The target is a glycoside hydrolase family 19 catalytic domain-containing protein from the Rhizobium/Agrobacterium group.

Target sequence: MRVERARYFDQVRARLHEGKLGDAARAGHEVLLSAWEAKYAKHDPRFLAYCLATAFHETGGAMQPVEENLNYSAEGLRRVFPKYFLPGEEHEFARKPERIANRVYSNRMGNGRGESGDGWRFRGRGLVQITGRDNYRTYGIDDAPEKAMEPERAVKILFDGMIAGKFTGHALCDFFNDHASDWVGARRVVNGQNRAEEIGLFGVIFATAIGLRLG

Starting minibinder sequence: MPDPDSPDGIETPYSRKEFNAEVAKLTKGLIKEYKAKGNTDAVNTLKPVLADYEAGKPTPKTTETLYIEILKN

Computed backbone of the complex, before any changes:
Amino acid sequence: MRVERARYFDQVRARLHEGKLGDAARAGHEVLLSAWEAKYAKHDPRFLAYCLATAFHETGGAMQPVEENLNYSAEGLRRVFPKYFLPGEEHEFARKPERIANRVYSNRMGNGRGESGDGWRFRGRGLVQITGRDNYRTYGIDDAPEKAMEPERAVKILFDGMIAGKFTGHALCDFFNDHASDWVGARRVVNGQNRAEEIGLFGVIFATAIGLRLG
Amino acid sequence: MPDPDSPDGIETPYSRKEFNAEVAKLTKGLIKEYKAKGNTDAVNTLKPVLADYEAGKPTPKTTETLYIEILKN
């Protein structure tokens, strides 16, 4: 399947980008569409729609690889990471992103203790925000984690990971197949059910934009 | 790799009220788009969907109706 670009960009600009689509975001969409058409076109087009929705959500609409900056205020740390800071500790960590990363990402996802520096080293990157030593090792870049920011690599990680179920064990075919179109449940491919309805809505908008229609 | 406790995409729970407001905003935009195209059937289908989100009382059928209507048009 090939995506009609004029219609695609008209729809995503209007419905997802509030009428304004900058050159960088447009280029991000184009890289994703071109890579899909070149290497993934045999797959169910609902997979493309949901991958685009995931990238849109994970990049905050930028459609470009992003790197976590982790420069949270104390209030932000209490809101985002309540489990990782005793009451009052958020004031000691506020605006210290490396220290924050090494507290909140230590001892999980294959990371060492906080002193290892692994939390900061393997912080979230890319279109899907891969996080943790084990995830970086899965894609062969744990020795150079900044490579997750390369556009072609970020796109490959997104498509391969979501299709093969490499992030959570749930693959796109579990939710989109001959028996189901589960736009809400598909969030489990990348994460738990947080924001599942919102990302599902992005998914159906992208489905229409790439030319999928009912009836 | 996203983790359920990870801040991927700012994974703090956001309120049902905030979510309903965002969906209502999008639905209003769709109604305006379909009205401009003369698609009165889509407009009539989406008006009760919008009303459900604005009242803070969407059901799974409300969400399904919205998704189906987008995919039809």
């Amino acid at each position: 399947m090939r995506v009609e670009r004029a219609r695609y960009f008209d729809q995503v600009r209007a419905r997802l980008h509030e009428g304004k689509l900058g050159d960088a975001a447009r280029a991000g969409h184009e890289v994703l569409l071109s890579a899909w058409e070149a290497k993934y076109a045999k797959h169910d087009p609902r997979f493309l729609a949901y991958c685009l929705a995931t990238a849109f959500h994970e990049t905050g609409g930028a459609m470009q690889p992003v790197e976590e900056n982790l420069n949270y205020s104390a209030e932000g740390l209490r809101r985002v990471f309540p489990k990782y800071f005793l009451p009052g500790e958020e004031h000691e960590f506020a605006r210290k992103p490396e220290r924050i990363a090494n507290r909140v990402y230590s001892n999980r996802m294959g990371n060492g203790r906080g002193e290892s520096g692994d939390g900061w080293r393997f912080r979230g990157r890319g279109l899907v925000q891969i996080t943790g030593r084990d995830n970086y090792r899965t894609y062969g870049i744990d020795d150079a984690p900044e490579k997750a920011m390369e556009p072609e690599r970020a796109v490959k990680i997104l498509f391969d990971g979501m299709i093969a179920g490499k992030f959570t064990g749930h693959a796109l075919c579990d939710f989109f197949n001959d028996h189901a179109s589960d736009w809400v449940g598909a969030r489990r491919v990348v994460n738990g059910q947080n924001r599942a309805e919102e990302i599902g809505l992005f998914g159906v908008i992208f489905a229409t934009a790439i030319g999928l229609r009912l009836g | 790799m996203p983790d359920p406790d990870s801040p991927d995409g700012i994974e703090t729970p956001y309120s049902r009220k905030e979510f309903n407001a965002e969906v209502a905003k999008l639905t209003k935009g769709l109604i305006k788009e379909y009205k401009a195209k003369g698609n009165t059937d889509a407009v009539n289908t989406l008006k009760p969907v919008l009303a459900d989100y604005e009242a803070g009382k969407p059901t799974p059928k409300t969400t399904e109706t919205l998704y189906i209507e987008i995919l039809k048009n």

All complex structures are predicted, and every effect on binding is computed from them rather than measured.

Design 1 introduces D8N in a binder loop and L71E in helix 3, and is predicted to bind far worse than the start. Binder Asp8 has no stable partner, whereas Leu71 rests against target Val204 and Leu214. The mutant cannot be placed reliably, so its contacts are unknown. A carboxylate on this nonpolar patch is the likelier cause, though the mutations are not separated.

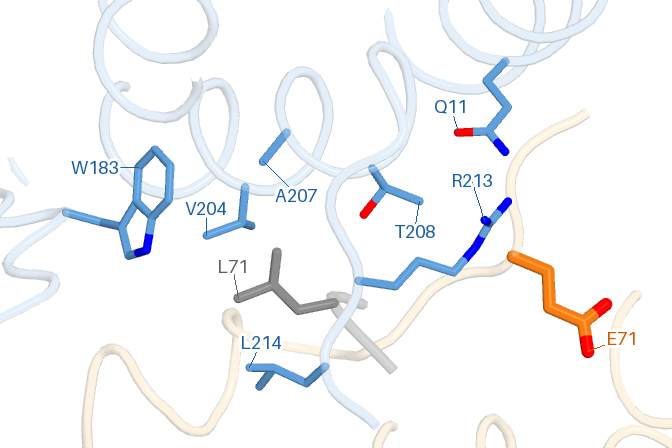
L71E overlaid on the earlier pose near target Val204 and Leu214, with the old side chain gray, the new one orange and target residues blue. The close-ups each come from a single predicted structure, whose polar contacts are dashed; the description keeps to bonds found in a majority of the models.

Design 2 combines R16V in helix 1 with K72R in helix 3, for a large predicted loss against the start. Binder Arg16 forms a salt bridge with target Glu197 that valine cannot replace, while residue 72 only grazes the target as either lysine or arginine. The missing bridge may be responsible, but K72R cannot be excluded.

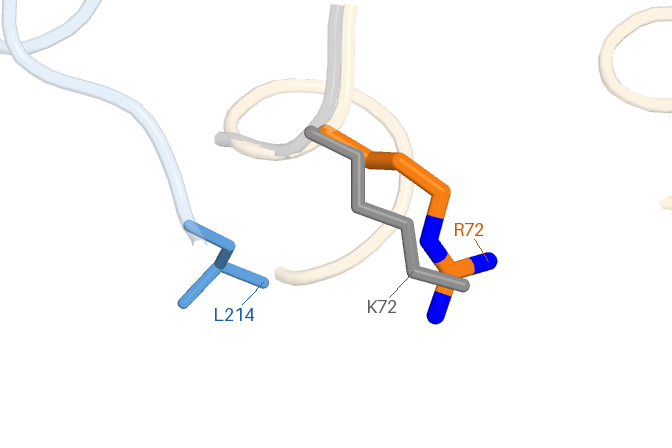
K72R beside target Leu214.

Design 3 carries P2V in the N-terminal loop and Y14H in helix 1, and is predicted to bind better. The binder repositions, and its residue 2 exchanges target Asn191 for Thr168. Binder Tyr14 lies against target Arg195 and hydrogen-bonds to Glu198, but histidine keeps neither contact. These changes do not readily explain the gain. Both mutations enter the running best.

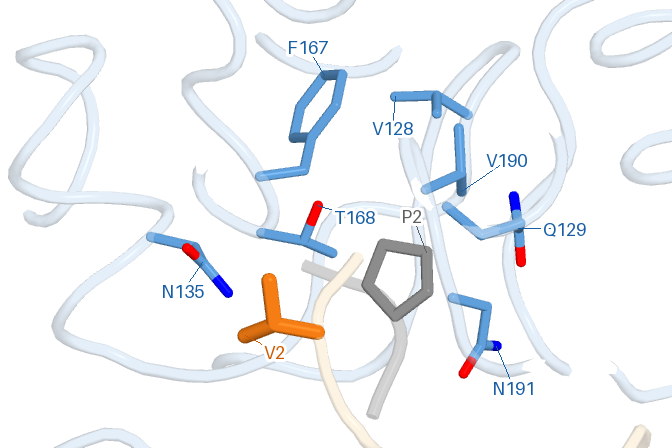
P2V among target Phe167, Thr168 and Asn191.

In design 4, Y34M in helix 1 accompanies L71E, and the predicted effect is strongly negative. Binder residue 34 loses a marginal contact with target Arg15, and residue 71 keeps target Leu214 but leaves Val204. The binder also moves, separating its Tyr67 from target Trp183 and Val184. This second loss with L71E suggests that the patch disfavors a charge.

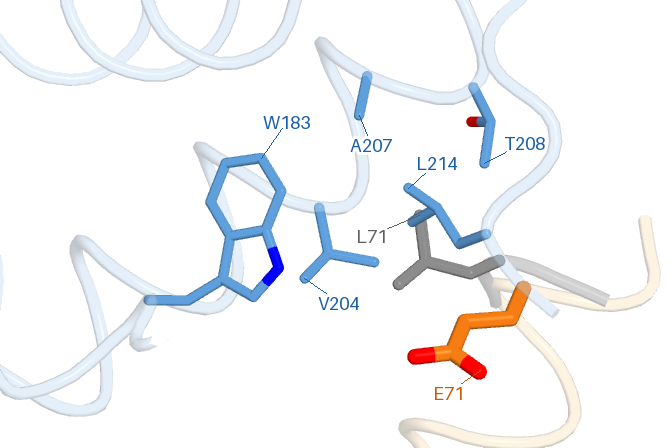
L71E with target Trp183, Val204 and Leu214.

Design 5, with V2I in the loop and T27I in helix 1, is about level with the running best by the score. Binder Val2 touches only target Thr168, while the larger isoleucine also reaches Phe167, Val190 and Asn191. Binder residue 27 has no lasting contact in either form. The extra packing brings no evident benefit, and neither mutation is kept.

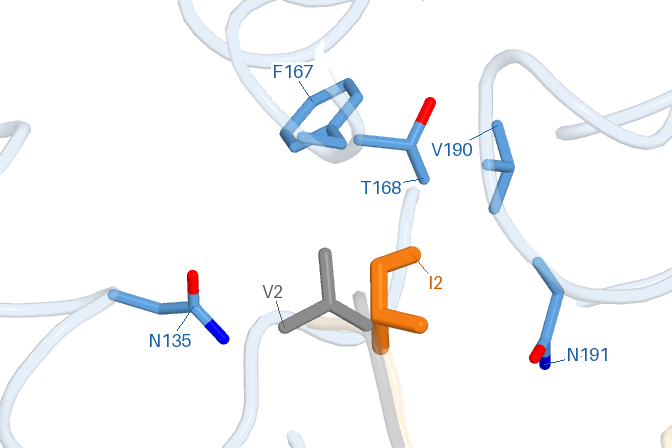
V2I among target Phe167, Thr168, Val190 and Asn191.

Design 6 makes the single mutation K72Q and is far inferior by the score. The backbone of binder Lys72 hydrogen-bonds to target Arg213; glutamine instead lies against target Arg213 and Leu214 and bonds to the latter's backbone. Helix 3 settles differently and gains contacts, but binder Leu66 leaves target Leu201, and binder Tyr67 leaves target Trp183 and Val184. The original nonpolar packing appears to be worth more than its replacement.

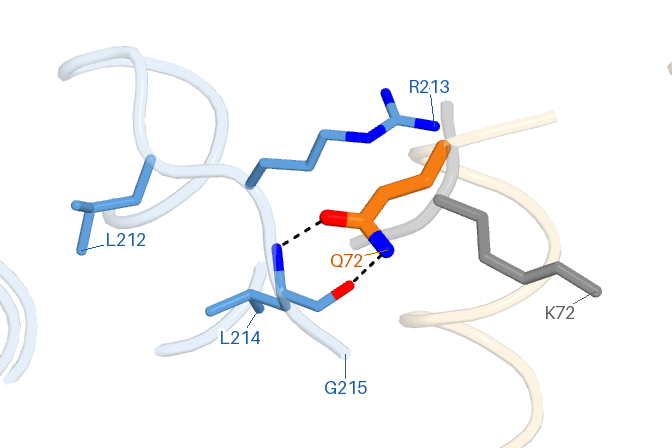
K72Q next to target Arg213 and Leu214.

Design 7 places L30K and E33D in helix 1, giving a large predicted loss. In the running best, both binder residues engage target Arg15, leucine by packing and glutamate by a salt bridge. No dependable arrangement emerges for the mutant. Lysine may repel the arginine, and the shorter aspartate may fail to reach it.

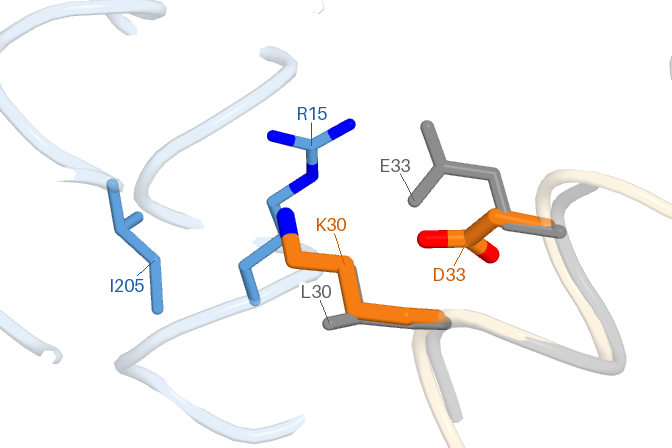
L30K and E33D overlaid on the earlier pose, with target Arg15 and Ile205.

With Y34L in helix 1 and L66V in helix 3, design 8 is predicted to bind much worse. Binder residue 34 no longer brushes target Arg15, and residue 66 loses target Leu201. In the altered pose, binder Tyr67 gives up target Trp183, Val184 and a hydrogen bond to the Glu197 backbone. Valine may be too short here, although both designs that replace binder Tyr34 also fare poorly.

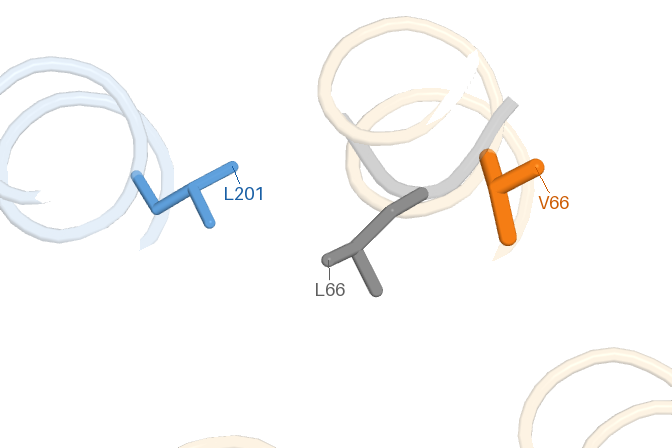
L66V beside target Leu201.

Design 9 alters loops at both ends of the binder through P4D and N73L, with a strongly negative predicted effect. Binder residue 4, previously without a partner, now skims target Asn191, while residue 73 trades a faint contact with target Arg213 for one with Arg15. Such light contacts explain little, but the binder also shifts and its Leu30 comes away from target Arg15.

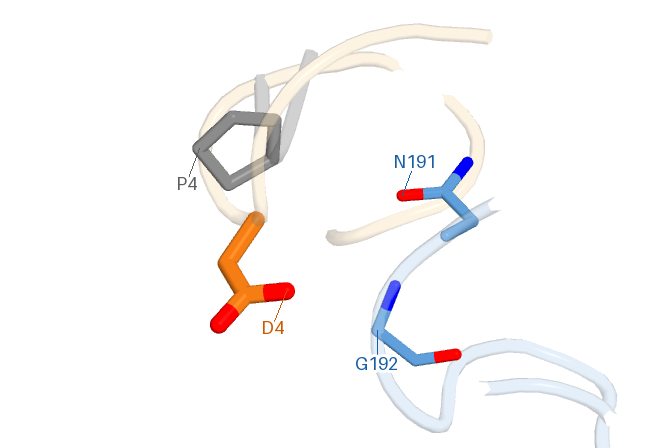
P4D near target Asn191 and Gly192.

Design 10 pairs P4A in the loop with S15E in helix 1 and yields a predicted gain. Neither original residue engages the target consistently. In the new pose, binder Ala4 meets target Phe81 and uses its backbone to hydrogen-bond to target Tyr72, while binder Glu15 forms a salt bridge with target Arg195. Either a more flexible loop or the complementary charge could account for the gain. Both mutations are carried forward.

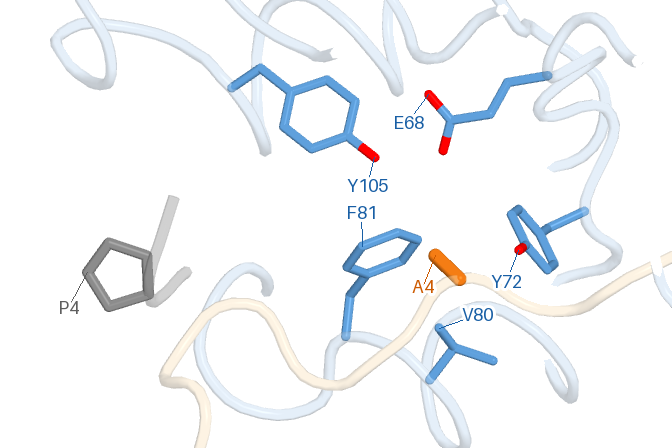
P4A near target Tyr72 and Phe81, with the old binder overlaid on the new pose.

Design 11, carrying E33Q and L71F, is much inferior to the new running best by the score. Neutralizing binder Glu33 reduces its salt bridge with target Arg15 to a glancing contact. Binder Phe71 retains target Val204 and Leu214 and adds Ala207, but lacks leucine's backbone hydrogen bond to Leu214. Some N-terminal loop contacts also disappear. The lost charge, the bulkier ring or both may be at fault.

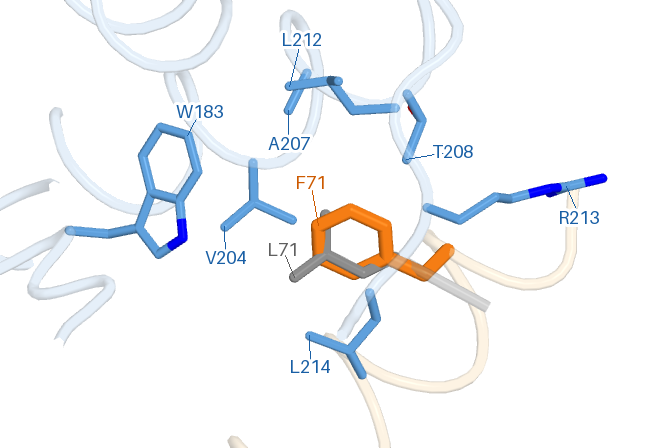
L71F among target Val204, Ala207 and Leu214.

A large predicted loss follows from V23G in helix 1 and I70V in helix 3, the mutations of design 12. Binder Val23 covers target Leu201, and binder Ile70 covers target Val204 and Ile205. Neither smaller replacement holds a contact, and the pose changes. Thinning this hydrophobic cluster is probably costly, and glycine may also destabilize the helix.

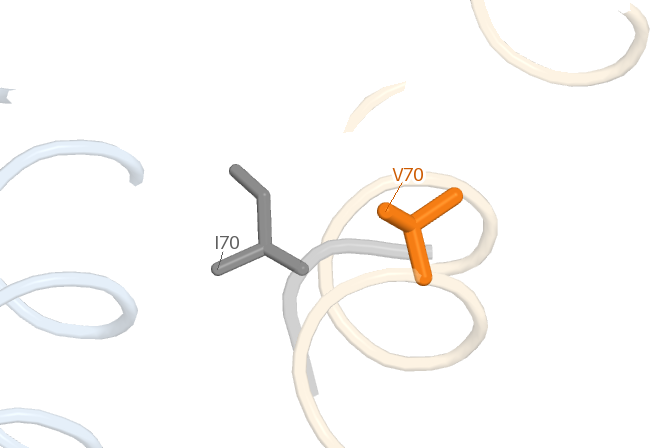
I70V with the old binder overlaid on the new pose and no target residue near enough to draw.

Design 13 makes only F19S, in helix 1, and the predicted effect is positive. The ring of binder Phe19 lies against two acidic target residues, Glu197 and Glu198. Serine instead contacts target Arg195 and hydrogen-bonds to Glu198, and the repositioned binder adds hydrogen bonds from its Glu11 and Glu15 to the target's Arg195 backbone and Asn194, respectively. A small hydroxyl side chain seems to suit this charged surface, even though several loop contacts gained in design 10 are lost. F19S joins the running best.

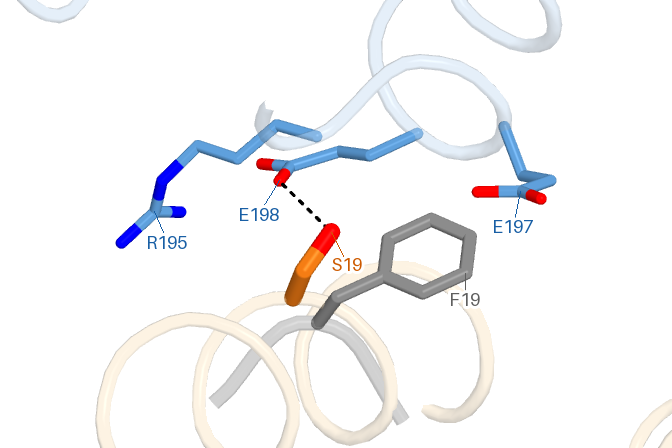
F19S with target Arg195, Glu197 and Glu198.

Design 14 introduces D3V in the loop and V23I in helix 1, leaving predicted binding about unchanged. Binder residue 3 loses its salt bridge with target Arg108, as does binder Glu15 with target Arg195. Binder Ile23 keeps valine's contacts with target Glu198 and Leu201 and adds Glu197. Gains and losses may cancel, and the running best stands.

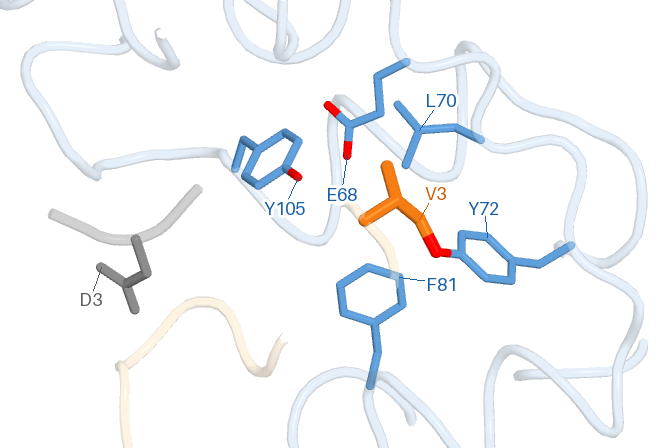
D3V near target Tyr72 and Phe81, with the old binder overlaid on the new pose.

In design 15, the helix 1 mutations H14D and E22H have a roughly neutral predicted effect. Binder residue 14 touches target Arg79 in both forms. Binder Glu22 sits near the like charge of target Glu198, whereas histidine hydrogen-bonds to it and reaches target Phe202. The contacts do not explain why this apparently favorable exchange brings no gain, and neither mutation is retained.

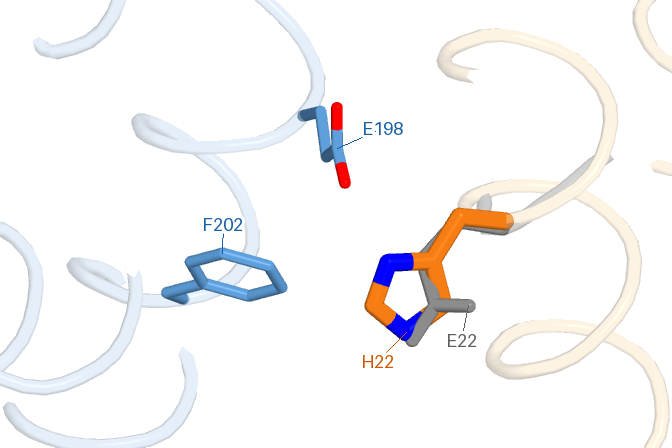
E22H beside target Glu198 and Phe202.

Design 16 carries L30F alone and is comparable to the running best by the score. Like leucine, binder Phe30 leans on target Arg15, and it also reaches target Ile205 as the pose adjusts. This helix 1 position seems to tolerate a larger hydrophobic residue without benefiting, and leucine stays.

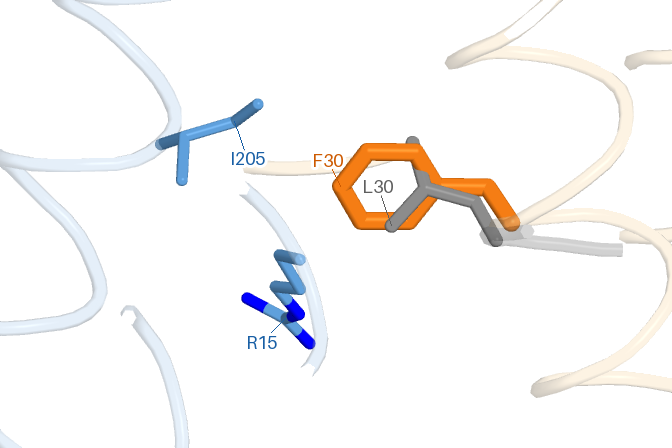
L30F with target Arg15 and Ile205.

The best overall is design 13, which carries P2V, P4A, Y14H, S15E and F19S and is predicted to bind far better than the start.

Final sequence: MVDADSPDGIETPHERKESNAEVAKLTKGLIKEYKAKGNTDAVNTLKPVLADYEAGKPTPKTTETLYIEILKN

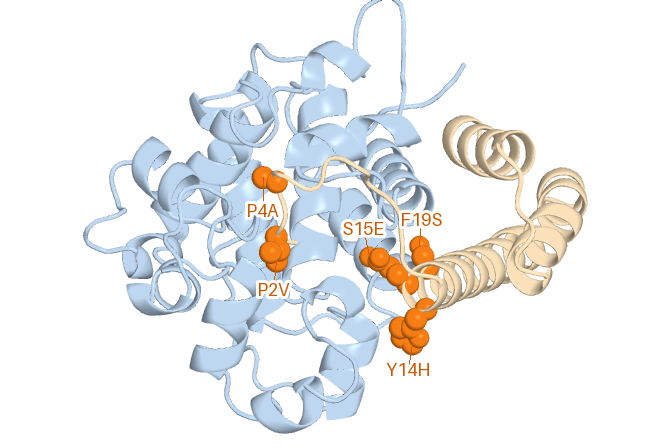
The final complex, with the target pale blue, the binder pale orange and side chains that differ from the start as orange spheres.

The predictions favor a hydrophobic center, with binder Val23, Leu26, Leu66, Tyr67, Ile70 and Leu71 covering the surface around target Leu201, Val204 and Leu214. Binder Tyr67 is never mutated, but its separation from target Trp183 and Val184 repeatedly accompanies large predicted losses. Around this center they favor complementary polar residues: binder Ser19 at target Glu198, binder Glu15 at target Arg195, binder Arg16 at target Glu197, and binder Glu33, with leucine or phenylalanine at position 30, at target Arg15. Of the retained mutations, only F19S has its benefit isolated.

The predictions disfavor glutamine at binder position 72. On the weaker evidence of paired mutations, they also disfavor smaller side chains at binder positions 23, 66 and 70, an acid or aromatic ring at 71, lysine at 30, and replacement of Arg16, Glu33 or Tyr34. Added contacts alone do not reliably improve predicted binding, particularly when they displace the packing of helix 3.